# Side-chain edits in a minibinder against a Glycomyces DUF222 protein

The target was a DUF222 domain-containing protein from Glycomyces.

Target sequence: MGQQISLGFDANEREFFARALEESGGPAHVTDALAAFVGFIDAADMVKRCNDIADQVRRDGSIDAADLRRSQLACEILFSSDIHGSGLDWEATTGLSDADAIGLLRRVQVKMLGLRR

Starting binder: SREERDEIFLKKLKVLLDYALSLLGDDEEYALRRLTAILEVFIANRDKDYDKEELKEKYKKVFKDLFKKHDVSVPLREIVDKIFDAIFDKGWNR

Predicted starting complex, target first:
Amino acid sequence: MGQQISLGFDANEREFFARALEESGGPAHVTDALAAFVGFIDAADMVKRCNDIADQVRRDGSIDAADLRRSQLACEILFSSDIHGSGLDWEATTGLSDADAIGLLRRVQVKMLGLRR
Amino acid sequence: SREERDEIFLKKLKVLLDYALSLLGDDEEYALRRLTAILEVFIANRDKDYDKEELKEKYKKVFKDLFKKHDVSVPLREIVDKIFDAIFDKGWNR
Repeated sequence: MGQQISLGFDANEREFFARALEESGGPAHVTDALAAFVGFIDAADMVKRCNDIADQVRRDGSIDAADLRRSQLACEILFSSDIHGSGLDWEATTGLSDADAIGLLRRVQVKMLGLRR
Repeated sequence: SREERDEIFLKKLKVLLDYALSLLGDDEEYALRRLTAILEVFIANRDKDYDKEELKEKYKKVFKDLFKKHDVSVPLREIVDKIFDAIFDKGWNR
């Protein structure tokens, strides 16, 4: 079992992070190239692990230390990209406004920066 | 509206690039990897209605603002500029 890191997210940050990662299995067009850029083995690995990470984060707000960097980048791309994620369709897909989601992303980034030691 | 969607798109892009550039002074390799990944994804998946030079200028303005915000050194600005130029020019016809 790898080192587990508590993310320190509040309920809204936790849900945003998990929901963004779940876009890997939804409208996202995850490719082997995207997976490699983000730090996963291939598209199947990225989809599987992003959904497993989302489940774990929802359960107890923690993540394997090895997943910390790649899950943040995955969250950012899956939230932002029109082809590889929800992009401009985020609000229609999730019911969370783009403005609120952008604010949550910035808070996630700040907290992740504190964990990056 | 189209203007509102473009504004939201550019705001999201800036948030991602802002974070990546904030890392240059601490973990240069990771910062550059993040920049490369973000740029590859966003340029390949651009709104096809954008003119090439218009979009390039939008990116350059974002980088100029962020370089100033993070006090990025001249050598690092040159590295980031080279990465951007290579990805942008290579990826435009994809």

Every structure and binding outcome here comes from computation, not from experiment.

## Round 1: K12L + Y30I

Binder K12, in helix 1, lay against target F79, S80 and I102 and formed a salt bridge with D98. Binder Y30, in helix 2, touched target R69 and R116. The pair was predicted to be strongly deleterious. The variant could not be placed reliably on the target, so its contacts offered no explanation.

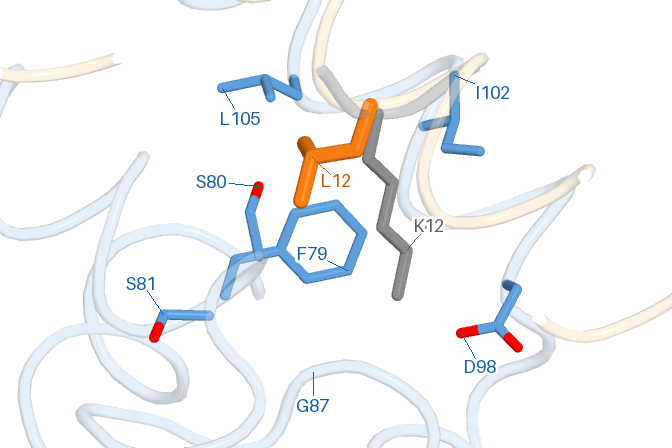
K12L near target F79, S80 and D98, overlaid on the earlier pose, with the old side chain gray, the new one orange and target residues blue. Here and below, any dashes link polar atoms that lie close in one sampled model; the text counts only contacts that most of the models share.

## Round 2: V15A + N45E

In helix 1, V15 touched target L105 and R106; in helix 2, N45 touched target I83 and hydrogen-bonded to H84. The edits were predicted to improve binding, and the variant became the current lead. A15 kept a backbone hydrogen bond to target Q109 and added one to R106. E45 hydrogen-bonded to target S81 and the D82 backbone. Closer approach of helix 1 and glutamate's longer reach may both have helped.

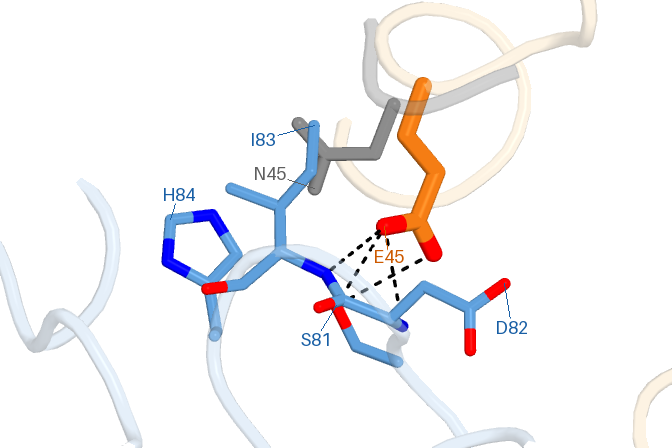
N45E beside target S81, D82, I83 and H84.

## Round 3: Y30F + E45N

Y30 touched target R69 and R116, while E45 held the target's S81–I83 loop. This variant came out far behind in the prediction. F30 lost R116, and N45 returned to H84, giving up the bonds to S81 and D82. Removing polar contacts at both ends of helix 2 was a plausible cause.

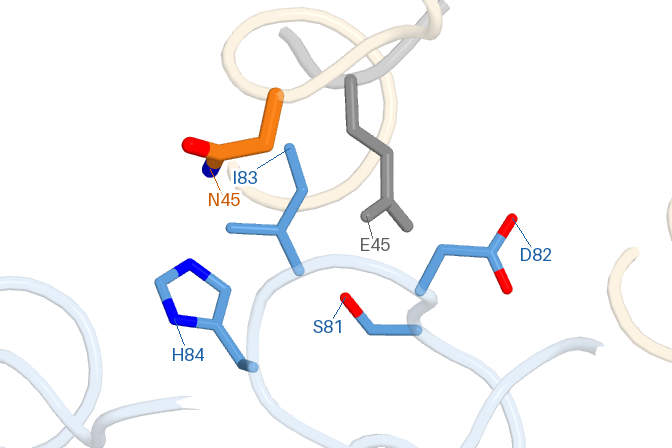
E45N beside target loop residues S81 to H84.

## Round 4: V41T + E45A

V41, in helix 2, rested against target I77 and H84, one turn from E45 and its loop hydrogen bonds. The combination was predicted to impair binding. T41 kept both neighbors, while A45 touched target D82 and I83 without hydrogen bonding. The missing bonds, or a hydroxyl beside nonpolar I77, could account for the decline.

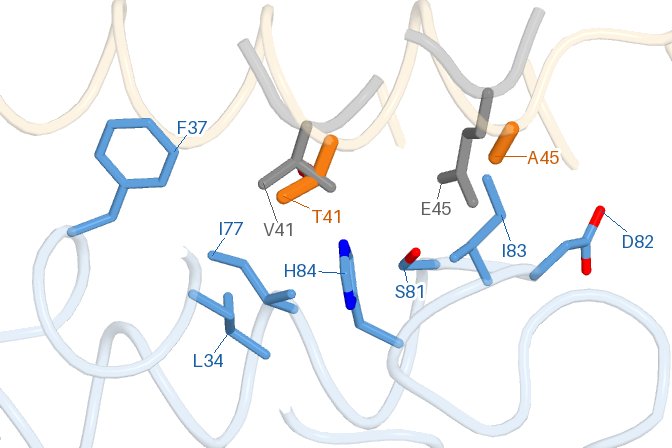
V41T + E45A near target I77 and S81 to H84.

## Round 5: D26N + E45D

D26, at the end of helix 1, formed a salt bridge with target R117, and E45 bonded to target S81 and D82. The predicted effect was neutral, and the current lead stayed. N26 had no lasting contact, while the shorter D45 hydrogen-bonded to target H84 instead. The R117 bridge thus seemed dispensable, and the loop appeared to accept either acid.

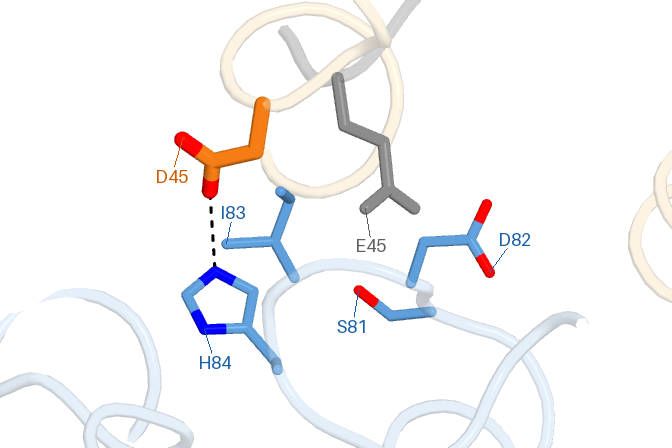
E45D beside target S81, D82, I83 and H84.

## Round 6: R34Y + F42A

In helix 2, R34 lay along target L73 and paired with E76, while F42 covered target S80 and S81. Binding was predicted to suffer greatly. Y34 kept L73 but replaced the salt bridge with a hydrogen bond, and A42 no longer reached the target. A poorly fitting ring at 34 or a gap at 42 could have been responsible.

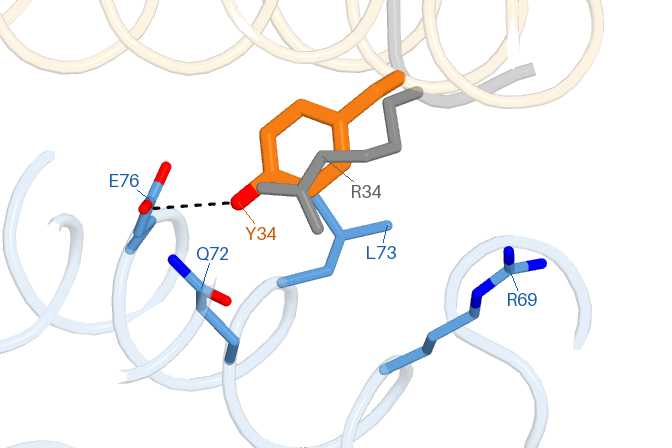
R34Y among target R69, Q72, L73 and E76.

## Round 7: Y30D + A37I

Y30 leaned on target R69 and R116, and A37, also in helix 2, touched target F37. The variant came out level in the prediction and was not kept. D30 formed a salt bridge with R116, and I37 stayed against F37. Binder E40 lost its F37 contact and A15 eased away from target R106, so gains and losses may have canceled.

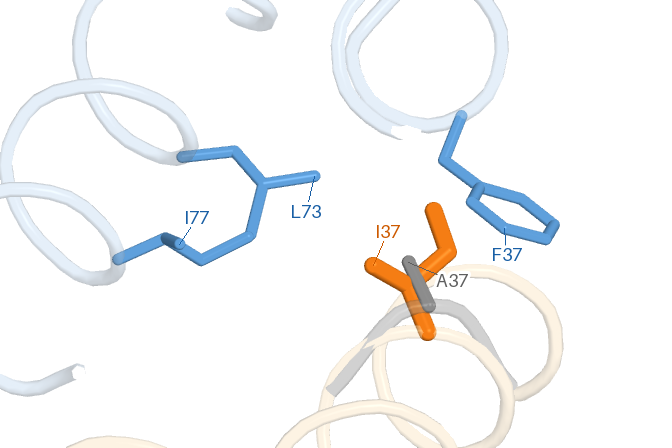
A37I near target F37, L73 and I77.

## Round 8: A15M + Y19H

A15 sat close to target R106 and Q109. Y19, one turn along helix 1, hydrogen-bonded to target Q72 and touched Q109 and L113. The edits were predicted to be strongly deleterious. M15 reached target I102 and L105 but lost the backbone bond to R106, and H19 lost Q72 altogether. Methionine may have crowded the helix, while histidine was probably too short.

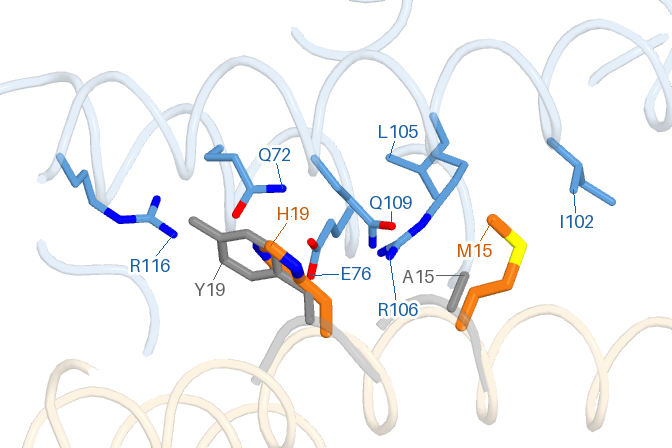
A15M + Y19H near target Q72, L105, R106 and Q109.

## Round 9: L16V + R33I

L16, in helix 1, contacted target E76 and S80; R33, in helix 2, had no persistent partner. The pair fell far behind in the prediction. V16 retained only E76, I33 stayed clear of the target, and binder K12 and E45 lost bonds to the target backbone at G87 and D82. Valine, shorter and less helix-friendly than leucine, was the likelier cause.

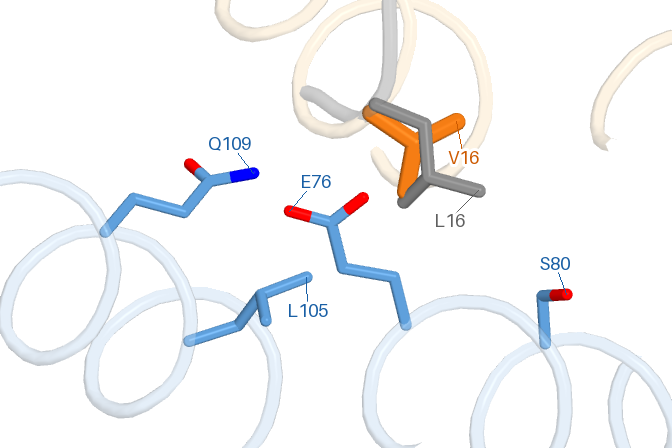
L16V near target E76, S80, L105 and Q109.

## Round 10: F9K + Y30D

F9, in helix 1, made no regular target contact, and Y30 lay against target R69 and R116. The combination was predicted to be beneficial and became the current lead. K9 formed a salt bridge with target D82, and D30 another with R116, matching charges at opposite ends of the site. Since Y30D had appeared in neutral round 7, K9 may have supplied the gain, although neither edit was tested alone.

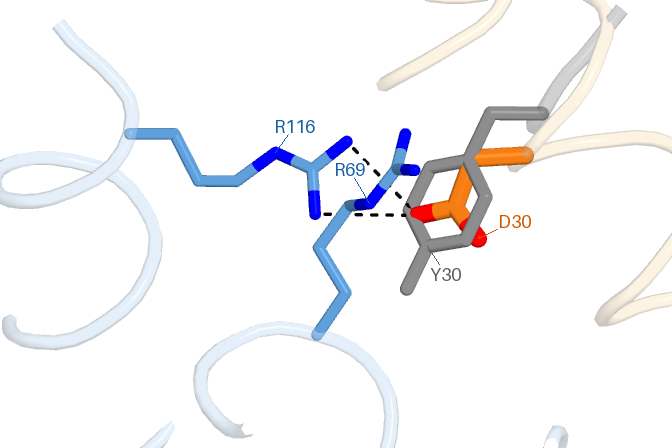
Y30D beside target R69 and R116.

## Round 11: K12L + V41N

K12 touched target F79, S80 and I102, paired with D98 and hydrogen-bonded to the G87 backbone. V41 now touched target S81. The edits were predicted to impair binding severely. The binder shifted: L12 lost both polar links, the K9 bridge to target D82 broke, and N41 bonded to target S80. Together with round 1, this suggested that position 12 needed lysine's charged tip as well as its hydrocarbon stem.

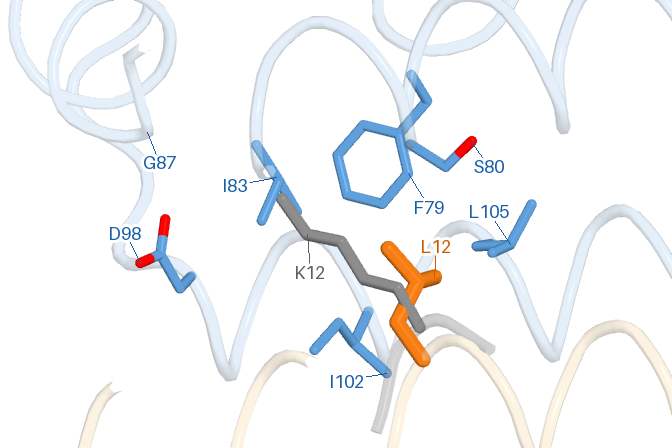
K12L among target F79, S80, G87, D98 and I102.

## Round 12: K9T + Y19Q

K9 paired with target D82, while Y19 contacted target Q72, Q109 and L113. The variant came out behind in the prediction. T9 only grazed target L88. Q19 hydrogen-bonded to Q72 and the Q109 backbone but lost L113, and binder K12 lost its bridge to target D98. The new hydrogen bond apparently could not offset the missing charge pairs and aromatic surface.

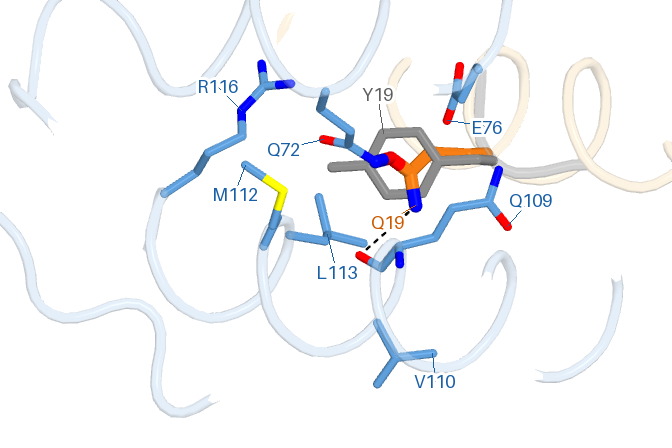
Y19Q near target Q72, Q109 and L113.

## Round 13: L16F + D27S

L16 touched target E76, and D27, in the loop after helix 1, formed salt bridges with target R69 and R116. A large loss of binding was predicted. F16 touched both E76 and S80, whereas S27 made no lasting contact. Removing the acid from this basic patch offered one explanation, and excess bulk at 16 another.

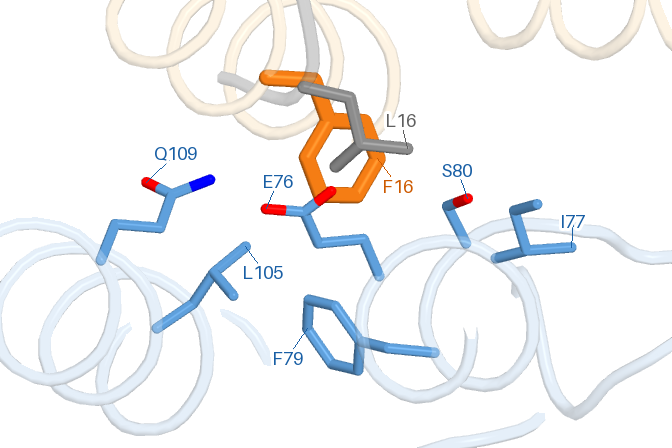
L16F near target E76, F79 and S80.

## Round 14: R34Y + E45Y

R34 contacted target L73, paired with E76 and bonded to the R69 backbone; E45 hydrogen-bonded along target S81–I83. The two tyrosines were predicted to be highly deleterious. Y34 kept L73 and a hydrogen bond to E76, Y45 touched only I83, and binder D27 lost both salt bridges. Rigid rings probably suited these polar sites less well than flexible chains.

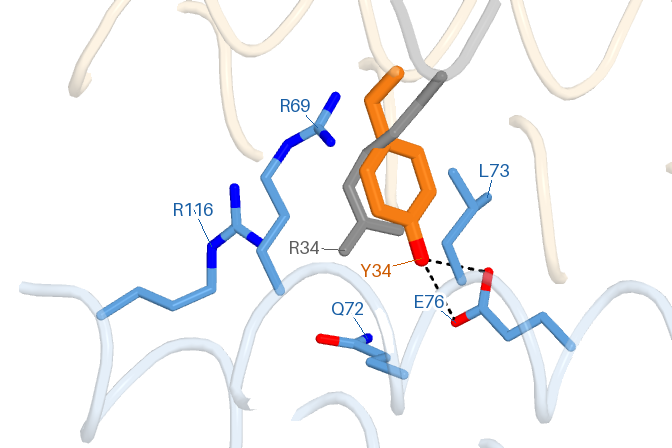
R34Y near target R69, L73, E76 and R116.

## Round 15: S22A + A37I

S22, in helix 1, had no consistent target partner, and A37 touched target F37. This variant came out ahead in the prediction and became the current lead. A22 brushed target L113 and R117, I37 lay against F37, and binder K9, K12 and D26 added contacts with target L88, D98 and R117, respectively. Alanine may have steadied helix 1 and isoleucine covered the aromatic ring better, though round 7 had shown no net gain with I37.

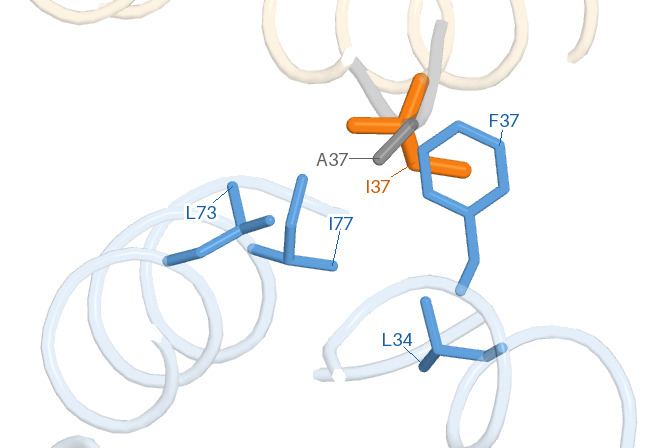
A37I near target L34, F37, L73 and I77.

## Round 16: R34Q + V41I

R34 engaged target R69, L73 and E76 but lay near the like-charged R116; V41 touched target S81. The edits were predicted to be neutral and were not carried forward. Q34 kept only L73, while I41 extended to target I77 and H84. Added packing and reduced repulsion may have balanced the lost E76 bridge, which evidently was not indispensable.

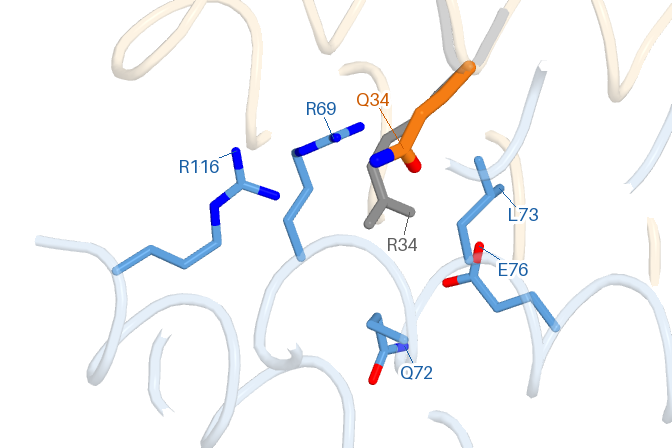
R34Q near target R69, L73, E76 and R116.

## Round 17: A22P + K69L

A22 lightly touched target L113 and R117, and binder K69, in helix 3, lay near the like-charged target R106. The pair was predicted to impair binding. Neither new residue held a target contact, and binder D30 lost its salt bridge to target R69. Proline likely distorted helix 1, outweighing any relief of repulsion.

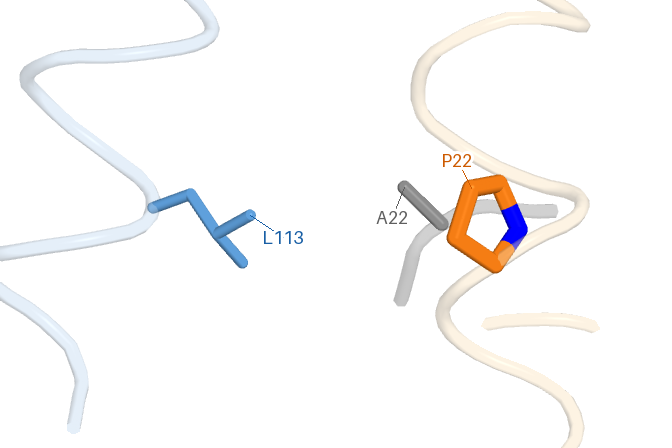
A22P beside target L113.

## Round 18: K9E + F42L

K9 paired with target D82, bonded to the S80 backbone and touched L88, while F42 rested on target S80. The prediction placed this variant behind. L42 still reached S80 and added S81. E9 kept L88 but put a negative charge beside D82, making the charge reversal the more probable cause.

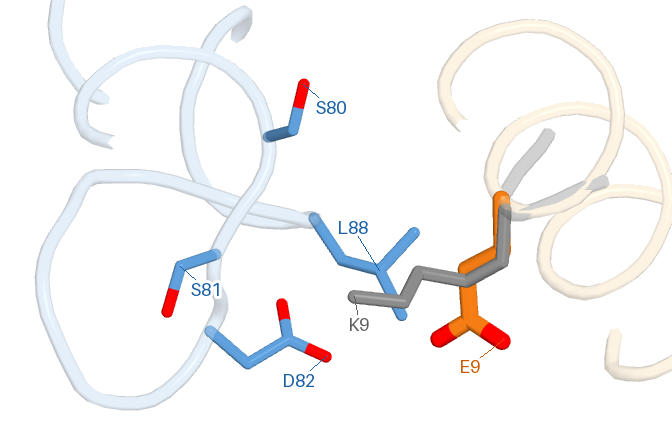
K9E near target S80, D82 and L88.

## Round 19: A22V + E45M

A22 skimmed target L113 and R117, and E45 hydrogen-bonded to target S81 and the backbone of D82 and I83. The edits were predicted to be strongly deleterious. V22 pressed against L113, while M45 touched the loop without hydrogen bonding. Those missing bonds, or a branched residue unsettling helix 1, may explain the result.

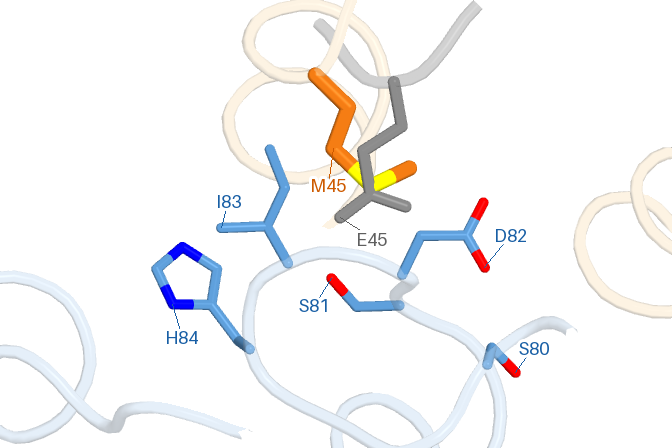
E45M beside target S80 to H84.

## Final design and target preferences

The best design was that of round 15, carrying F9K + V15A + S22A + Y30D + A37I + N45E. It had a confidently modelled interface and was predicted to bind far better than the starting binder.

Final binder: SREERDEIKLKKLKALLDYALALLGDDEEDALRRLTIILEVFIAERDKDYDKEELKEKYKKVFKDLFKKHDVSVPLREIVDKIFDAIFDKGWNR

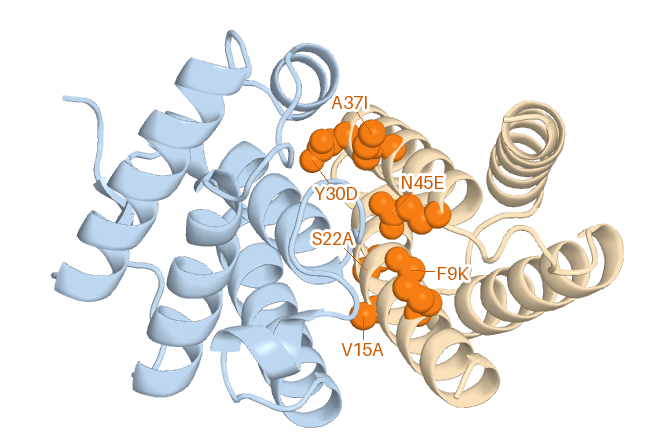
The final complex, with the target pale blue, the binder pale orange and side chains that differ from the start as orange spheres.

Because edits came in pairs, preferences at single positions remain inferences. The predictions favor charges that complement the target: lysines at binder positions 9 and 12 facing target D82 and D98, and aspartates at 27 and 30 facing the basic R69/R116 patch. At 45, they favor an acid that can hydrogen-bond to the target's S81–H84 loop, despite the nearby charge of D82.

Between these polar sites, the predictions favor a close fit: alanine at 15 and 22, leucine at 16 against target E76, and tyrosine at 19 spanning target Q72, Q109 and L113. In helix 2, they favor flexible arginine or glutamine at 34 along target L73, isoleucine at 37 against target F37, valine or isoleucine at 41, and phenylalanine at 42 over target S80.

The changes to avoid, judging by the predictions, are removal of the charge at 9, 12 or 27, methionine at 15, resizing of L16 or Y19, proline or valine at 22, tyrosine at 34, polar residues at 41, and uncharged residues at 45.